A lysine on a helix of the target, a SnoaL-like domain-containing protein from Flavobacteriales, marks the site considered here: a long, charged side chain in the company of hydrophobic residues from helix and strand. The binder is a nanobody, altered in steps that are each compared with the best design so far, called the template. All structures and effects on binding are computed, reflecting how a predictive model rates the interface, and none is measured.

Target sequence: MKQTVIQSKRKKVHLIALLLLISFSIQAQVNSQEEINTKQTVDKFFGYVGAKNPEKIASMVSENVDWYIFESKYMPWTGHRSKREEISELFKTLFSYFIDGSEKLEAQSILIQGKEVAVFGFVERTVKKNGNHFKMPLAIHITVENNLISKFSLYEETLIIEKALK

Starting nanobody: EVQLVESGGGLVQPGGSLTLSCAASGFNVILMAMAWYRQAPGKKRELVAGIASRGSINYMDSVKGRFTISRDNAKNSVYLQMNSLRAEDTAVYYCARLFYLSPDGRGPVTSWGQGTLVTVSS

Backbone model:
């Protein structure tokens, strides 16, 4: 009688665990499709950044956006922006500071969860004004809504860029 | 751990065909841009073909119409079908994972495979 009760509890636990695994598998598949869509939006955005097309870059951004690049008074493309039309001007300014084709982004870690992407890595650029080259760490956090970027946060080692700009 | 393992290289006569395979582990190929690069002796490594996570494809001019890049989600693999091979296609071919692939065929490589040698001899 004790062994029959223990065996019945073991079968019930195995069934519950199987049902939980099936539910987890279904939820993981749904999250994977959302994550595919999220990454595809981010990939398209960075593709336009790499092509240096400010208008196409801005077209990937929500009309109202939570946009932030860690701010420096020496770097006019930094700080907060909230409107799509500001993003094209931001990238025009950014591209004007650096030699065309000198940019190299290295993504060391890429995390994708739901509507969000986080990138940790390095960027290299050469300053147009003085020819100075730099490499610095960066982190990027992006949220995608309706196949558009609704939040963009870039954190860089600002002192490195400021020194290079001098 | 991200791993990319190329296979399918070998010796082939001009005009011949080869299919290169890249088996990926540690990530899903559909979430990333994937590409084939090649390096001939004494030359810089150059992009041959790339496929963005969204499915758009880029080829270098000299291989357009002869090479086809594809991927298979179920096998987590990327392929390069090479047709009408020429002596100048001789190189070590590398599979690569990219963060993104721009419309002009540029993008940051995050991982490299070990390479597979393709020799096209007359």
């Amino acid at each position: 009688m004790k062994q029959t009760v223990i065996q019945s509890k073991r079968k019930k636990v195995h069934l519950i665990a199987l049902l939980l695994l099936i539910s987890f598998s279904i939820q993981a598949q749904v999250n994977s499709q959302e994550e595919i869509n999220t990454k595809q939006t981010v990939d398209k955005f960075f593709g336009y950044v790499g092509a240096k097309n400010p208008e196409k870059i801005a077209s990937m951004v929500s009309e109202n956006v939570d946009w932030y690049i860690f701010e420096s008074k020496y770097m006019p493309w930094t700080g907060h922006r909230s409107k799509r039309e500001e993003i094209s001007e931001l990238f025009k300014t950014l591209f004007s500071y650096f030699i065309d084709g000198s940019e190299k982004l290295e993504a060391q870690s890429i995390l994708i969860q739901g509507k969000e992407v986080a990138v940790f890595g390095f960027v290299e650029r050469t300053v147009k004004k003085n020819g100075n080259h730099f490499k610095m760490p960066l982190a990027i956090h992006i949220t995608v809504e309706n196949n558009l970027i609704s939040k963009f946060s870039l954190y860089e080692e600002t002192l490195i860029i400021e020194k290079a700009l001098k | 751990e991200v791993q990319l393992v190329e296979s399918g290289g070998g010796l082939v006569q001009p005009g011949g065909s080869l299919t290169l395979s890249c088996a990926a582990s540690g990530f899903n190929v559909i979430l990333m841009a994937m590409a084939w690069y090649r390096q001939a002796p004494g030359k810089k490594r150059e992009l041959v073909a790339g496929i963005a996570s969204r499915g758009s494809i880029n080829y270098m001019d000299s291989v357009k119409g002869r090479f086809t890049i594809s991927r298979d989600n179920a096998k987590n693999s990327v392929y390069l079908q090479m047709n009408s091979l020429r002596a100048e296609d001789t190189a070590v071919y590398y599979c690569a994972r990219l963060f993104y692939l721009s419309p002009d065929g540029r993008g940051p490589v995050t991982s490299w495979g070990q390479g597979t040698l393709v020799t096209v001899s007359s």

Numbering runs sequentially along each chain, with no antibody scheme. At the start, the binder's CDR1 lays I30 and L31 against target I36, while S53 and R54 of CDR2 meet target Q40. In CDR3, F99 lies among target K39, F46, L105, A107, I110 and V119, and Y100 covers target D43, F46 and G47. Both L31 and F99 make backbone hydrogen bonds with the lysine, K39.

The first step, S53->T, ranks lower than the starting design. Serine makes a backbone hydrogen bond with target Q40, whereas the threonine variant cannot be placed reliably on the target. The contacts do not show why an extra methyl group is costly in this setting, and the template keeps serine.

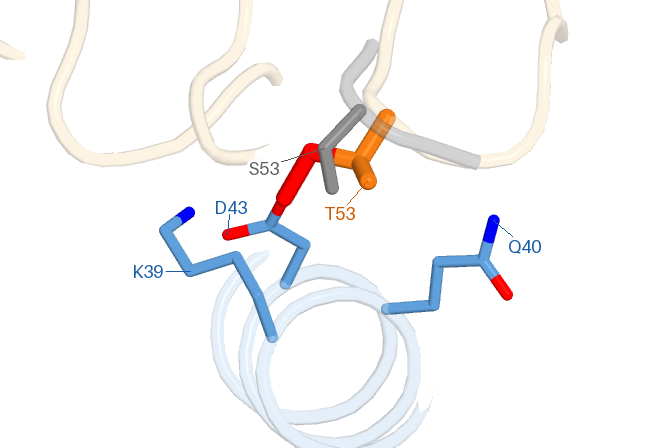
S53->T beside target K39, Q40 and D43, with the old side chain in gray, the new one in orange and target residues in blue. Here and below, any dashes link polar atoms that lie close in one sampled model; the text goes by what most predictions agree on, which may be fewer bonds.

With F99->H, predicted binding is weaker. Phenylalanine rests in a largely hydrophobic patch that includes target F46, L105 and V119, and with histidine the model finds no dependable arrangement. A smaller, more polar ring probably suits these surroundings poorly, so F99 stays.

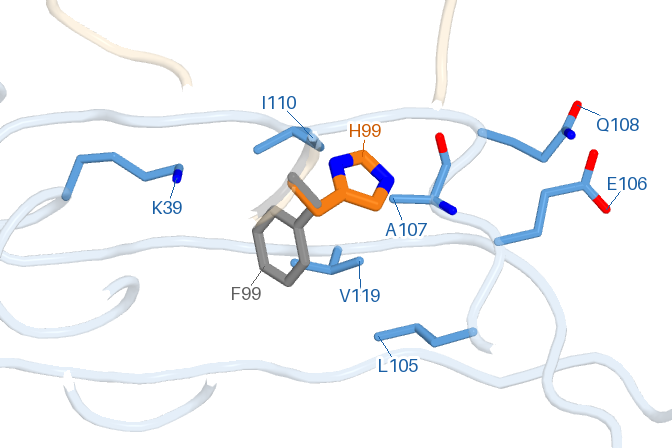
F99->H, overlaid on the template's pose, among target K39, L105, A107, I110 and V119.

M32->F, in CDR1, is far superior by the score. Methionine only grazes target K39 and I110; phenylalanine presses against both and also reaches I112. Its broad, rigid ring plausibly fills the space between the lysine's hydrocarbon stem and the two strand isoleucines. This variant becomes the template.

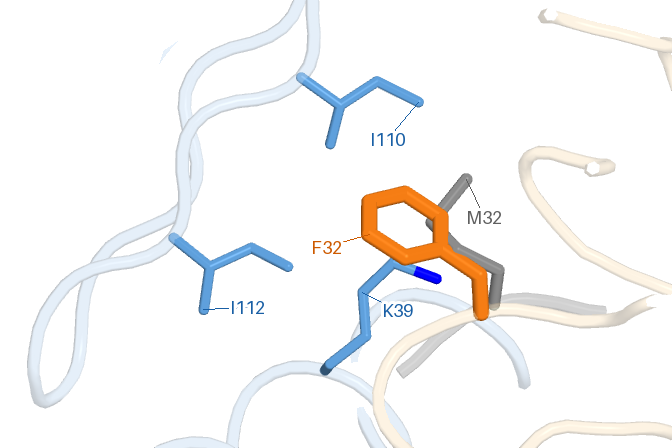
M32->F with target K39, I110 and I112.

Under S53->R + R54->N, the modelled interface deteriorates sharply. In the template, S53 lightly touches target Q40 and D43 and R54 leans on Q40, but the variant's position is uncertain. A bulky arginine at 53 may crowd the helix, although the two changes cannot be separated. Neither is kept.

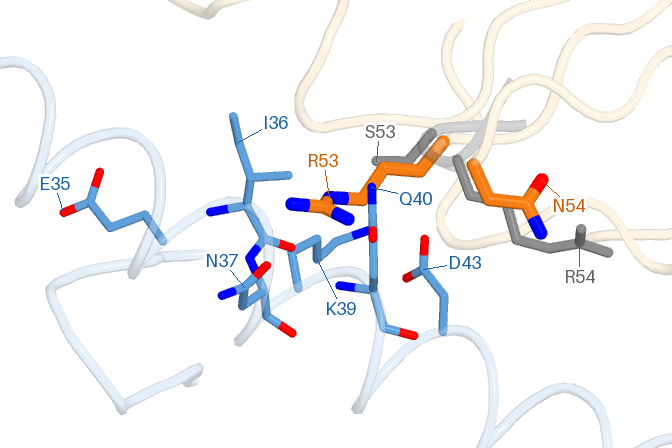
S53->R + R54->N, overlaid on the template's pose, near target I36, K39, Q40 and D43.

F99->A ranks far lower. The template's ring, which now also touches target V42, is reduced to a methyl group, and no trustworthy complex emerges. Together with the histidine result, this suggests that the patch needs both bulk and nonpolar character. F99 is retained.

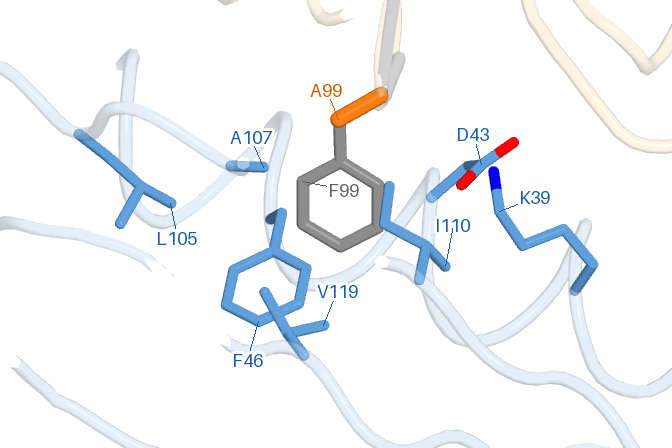
F99->A amid target K39, F46, L105, A107, I110 and V119.

The CDR3 change R97->K underperforms heavily in silico and is dropped. Arginine makes only glancing contact with target I110, yet the lysine variant has no well-defined placement despite keeping the charge. So slight a contact does not explain the loss; arginine may help support the binder's own loop.

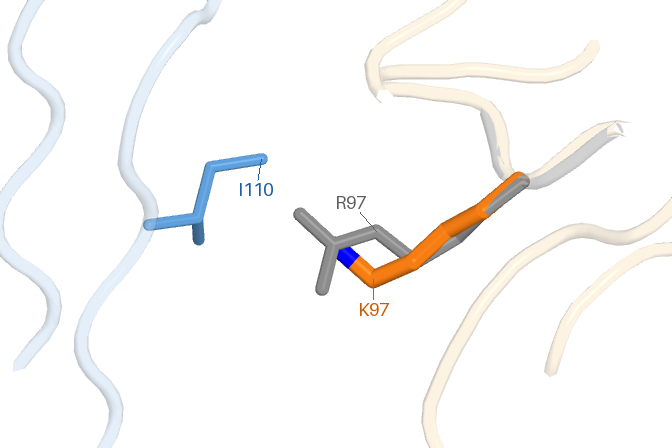
R97->K, overlaid on the template's pose, next to target I110.

With I30->S + R54->G, the modelled interface improves. Serine still lies against target I36, while glycine gives up most of the contact with Q40. Elsewhere, binder S53 gains a hydrogen bond to target D43, and binder T110 eases away from target A107. A flexible glycine might let CDR2 settle differently, but this step alone cannot assign the credit. Both changes enter the template.

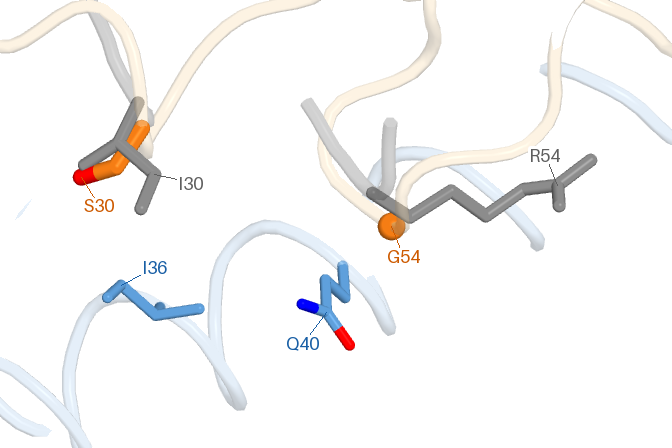
I30->S + R54->G with target I36 and Q40.

Y100->F leaves predicted binding about the same. Either ring covers target D43, F46 and G47, which implies that the tyrosine hydroxyl adds little. The template continues with Y100.

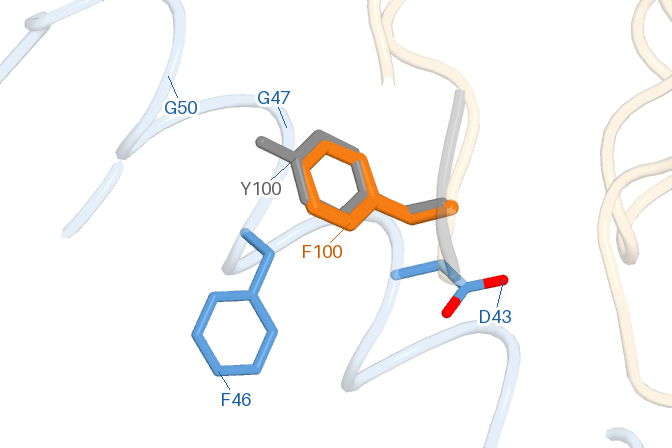
Y100->F beside target D43, F46, G47 and G50.

S30->I + T110->S ranks about level with the template and is not adopted. Binder residue 30 meets target I36 in either form, and binder residue 110 still only brushes target A107 and I110. Unless the effects cancel, neither change matters much, which points to G54 as the likelier source of the gain from I30->S + R54->G.

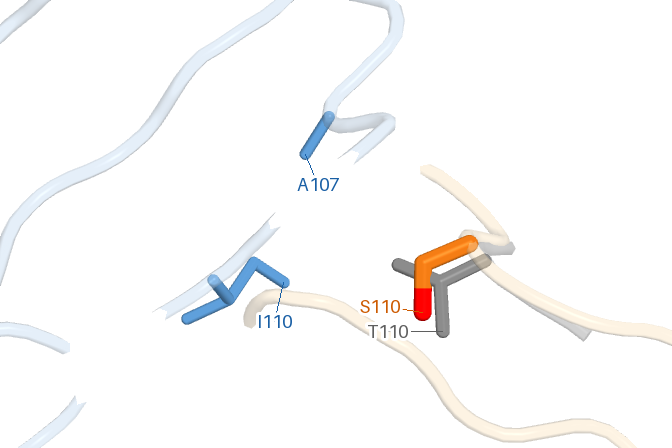
The binder's T110->S change near target A107 and I110.

Predicted binding is much weaker after S30->L + F32->P + G54->R. The template has S30 on target I36, F32 on K39, I110 and I112, and G54 just reaching Q40; the variant cannot be positioned with confidence. Proline is the natural suspect, since it removes a useful ring and constrains the backbone, but its effect is not isolated. All three changes are discarded.

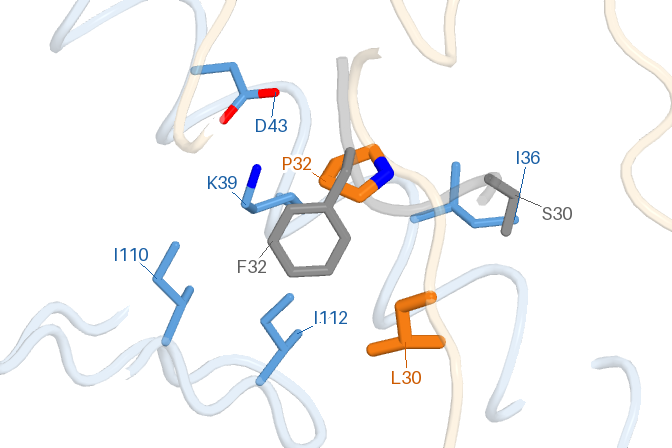
F32->P + S30->L, overlaid on the template's pose, with target I36, K39, I110 and I112.

S53->N is inferior by the score. Asparagine preserves serine's hydrogen bond to target D43 and adds both packing and a backbone hydrogen bond with Q40. These contacts do not account for the decline, a reminder that touching more of the target need not improve a design. Serine remains.

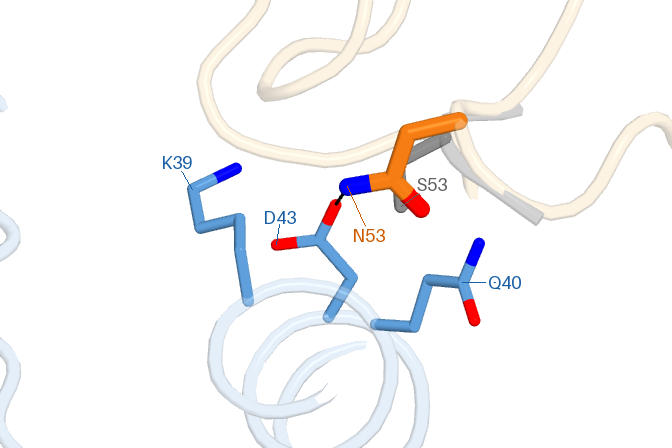
S53->N with target K39, Q40 and D43.

S30->E makes no appreciable difference to the ranking. Glutamate rests against target I36 as serine does. A position that accepts small polar, hydrophobic and acidic side chains alike is probably partly exposed to solvent. The template is unchanged.

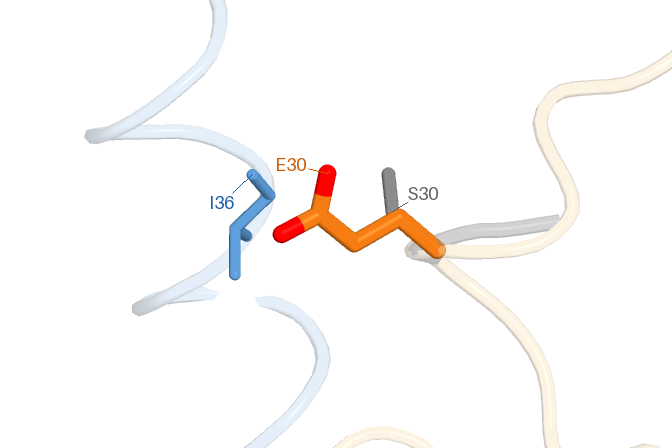
S30->E next to target I36.

The combination S30->I + L31->F + T110->S ranks far lower and is set aside. Two of these changes were neutral as a pair, so the loss points to L31->F. Phenylalanine touches the same target residues as leucine, E35, I36, K39 and I112, and keeps the backbone hydrogen bond with K39; contacts at binder positions 30 and 110 also persist. The contacts thus offer no explanation, though the larger, flat ring may fit less comfortably than branched leucine.

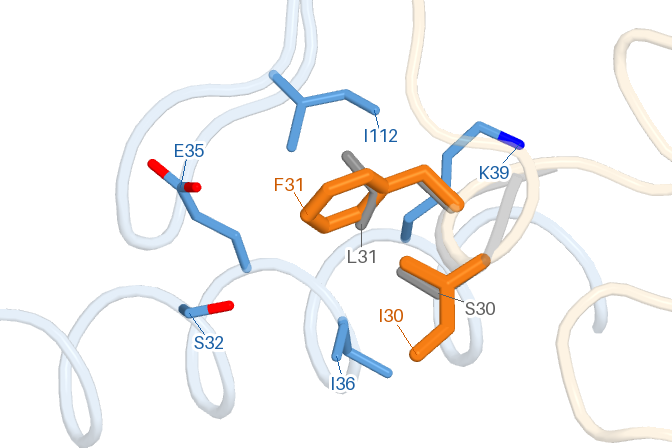
L31->F + S30->I among target E35, I36, K39 and I112.

The modelled interface deteriorates greatly with Y100->T. Tyrosine spans target D43, F46 and G47, while the threonine variant lacks a reliable binding geometry. Glycine leaves a flat spot on a helix, and the tolerance of phenylalanine suggests that a ring covers this one as a short, branched side chain cannot. Y100 stays.

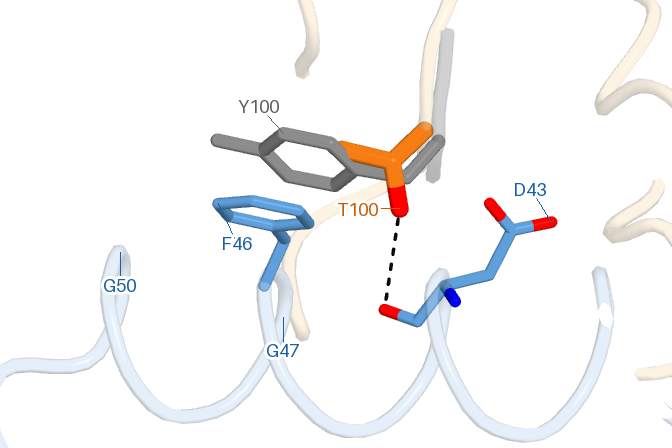
Y100->T beside target D43, F46, G47 and G50.

S53->T + G54->D + P108->V outperforms the template in silico, and all three changes are carried forward. T53 retains the hydrogen bond to target D43 and adds a backbone hydrogen bond with Q40. D54 and V108 sit against target Q40 and L105 respectively, which glycine and proline only skimmed. No single change can claim the gain. Threonine alone ranked lower in the starting design, so its effect may depend on its neighbours, or the other changes may outweigh its cost.

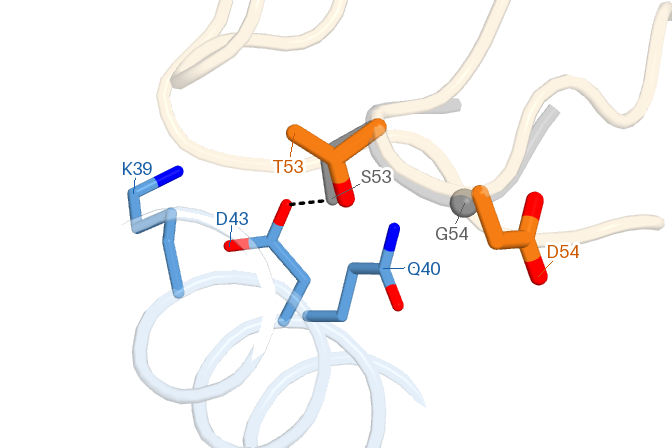
S53->T + G54->D with target K39, Q40 and D43.

S30->A + T53->E + R106->E is far inferior by the score and is rejected. E53 trades threonine's hydrogen bonds for a salt bridge with target K39, but brings its negative charge close to target D43. Meanwhile, A30 hardly reaches target I36, and binder residue 106 loses its faint contact with target G50. Repulsion from D43 is a plausible cause, though the other changes may contribute.

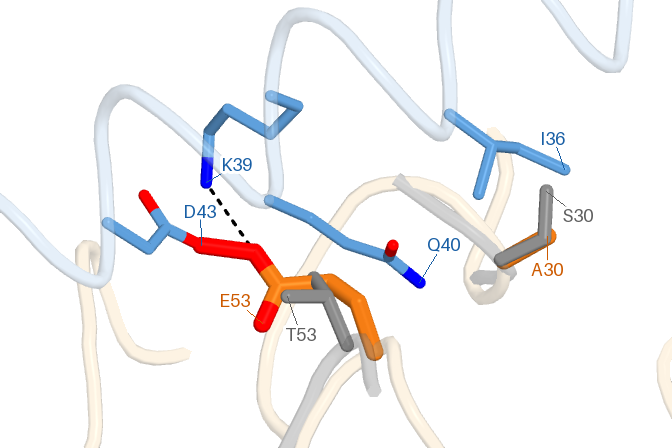
T53->E + S30->A near target I36, K39, Q40 and D43.

The best design overall carries I30->S + M32->F + S53->T + R54->D + P108->V. It ranks far higher than the start, and its interface is predicted with confidence.

Final nanobody: EVQLVESGGGLVQPGGSLTLSCAASGFNVSLFAMAWYRQAPGKKRELVAGIATDGSINYMDSVKGRFTISRDNAKNSVYLQMNSLRAEDTAVYYCARLFYLSPDGRGVVTSWGQGTLVTVSS

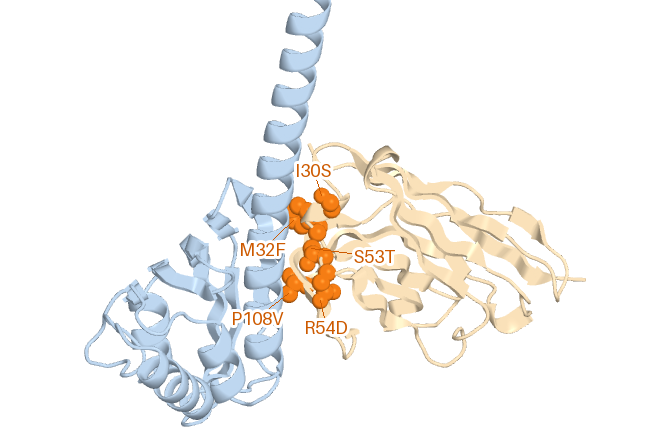
The final complex, with the target in pale blue, the binder in pale orange and side chains that differ from the start as orange spheres.

For this target, the predictions favor a binder that surrounds K39 and the nearby nonpolar surface with well-fitted hydrophobic side chains. That means phenylalanine at binder position 99 for the patch around target F46, L105 and V119, phenylalanine at 32 against target I110 and I112, leucine at 31 beside target I36, and tyrosine or phenylalanine at 100 over target G47. On the polar side, they favor a small hydroxyl residue at binder position 53 that hydrogen bonds to target D43, with threonine doing best in the company of binder D54 and V108. Binder position 30 is permissive, and 110 appears to accept serine or threonine. The predictions argue against shrinking the rings at 99 and 100, placing phenylalanine at 31 or asparagine at 53, and replacing binder R97 with lysine. Less certainly, because they appear only alongside other changes, proline at 32 and long charged residues at 53 are also best avoided.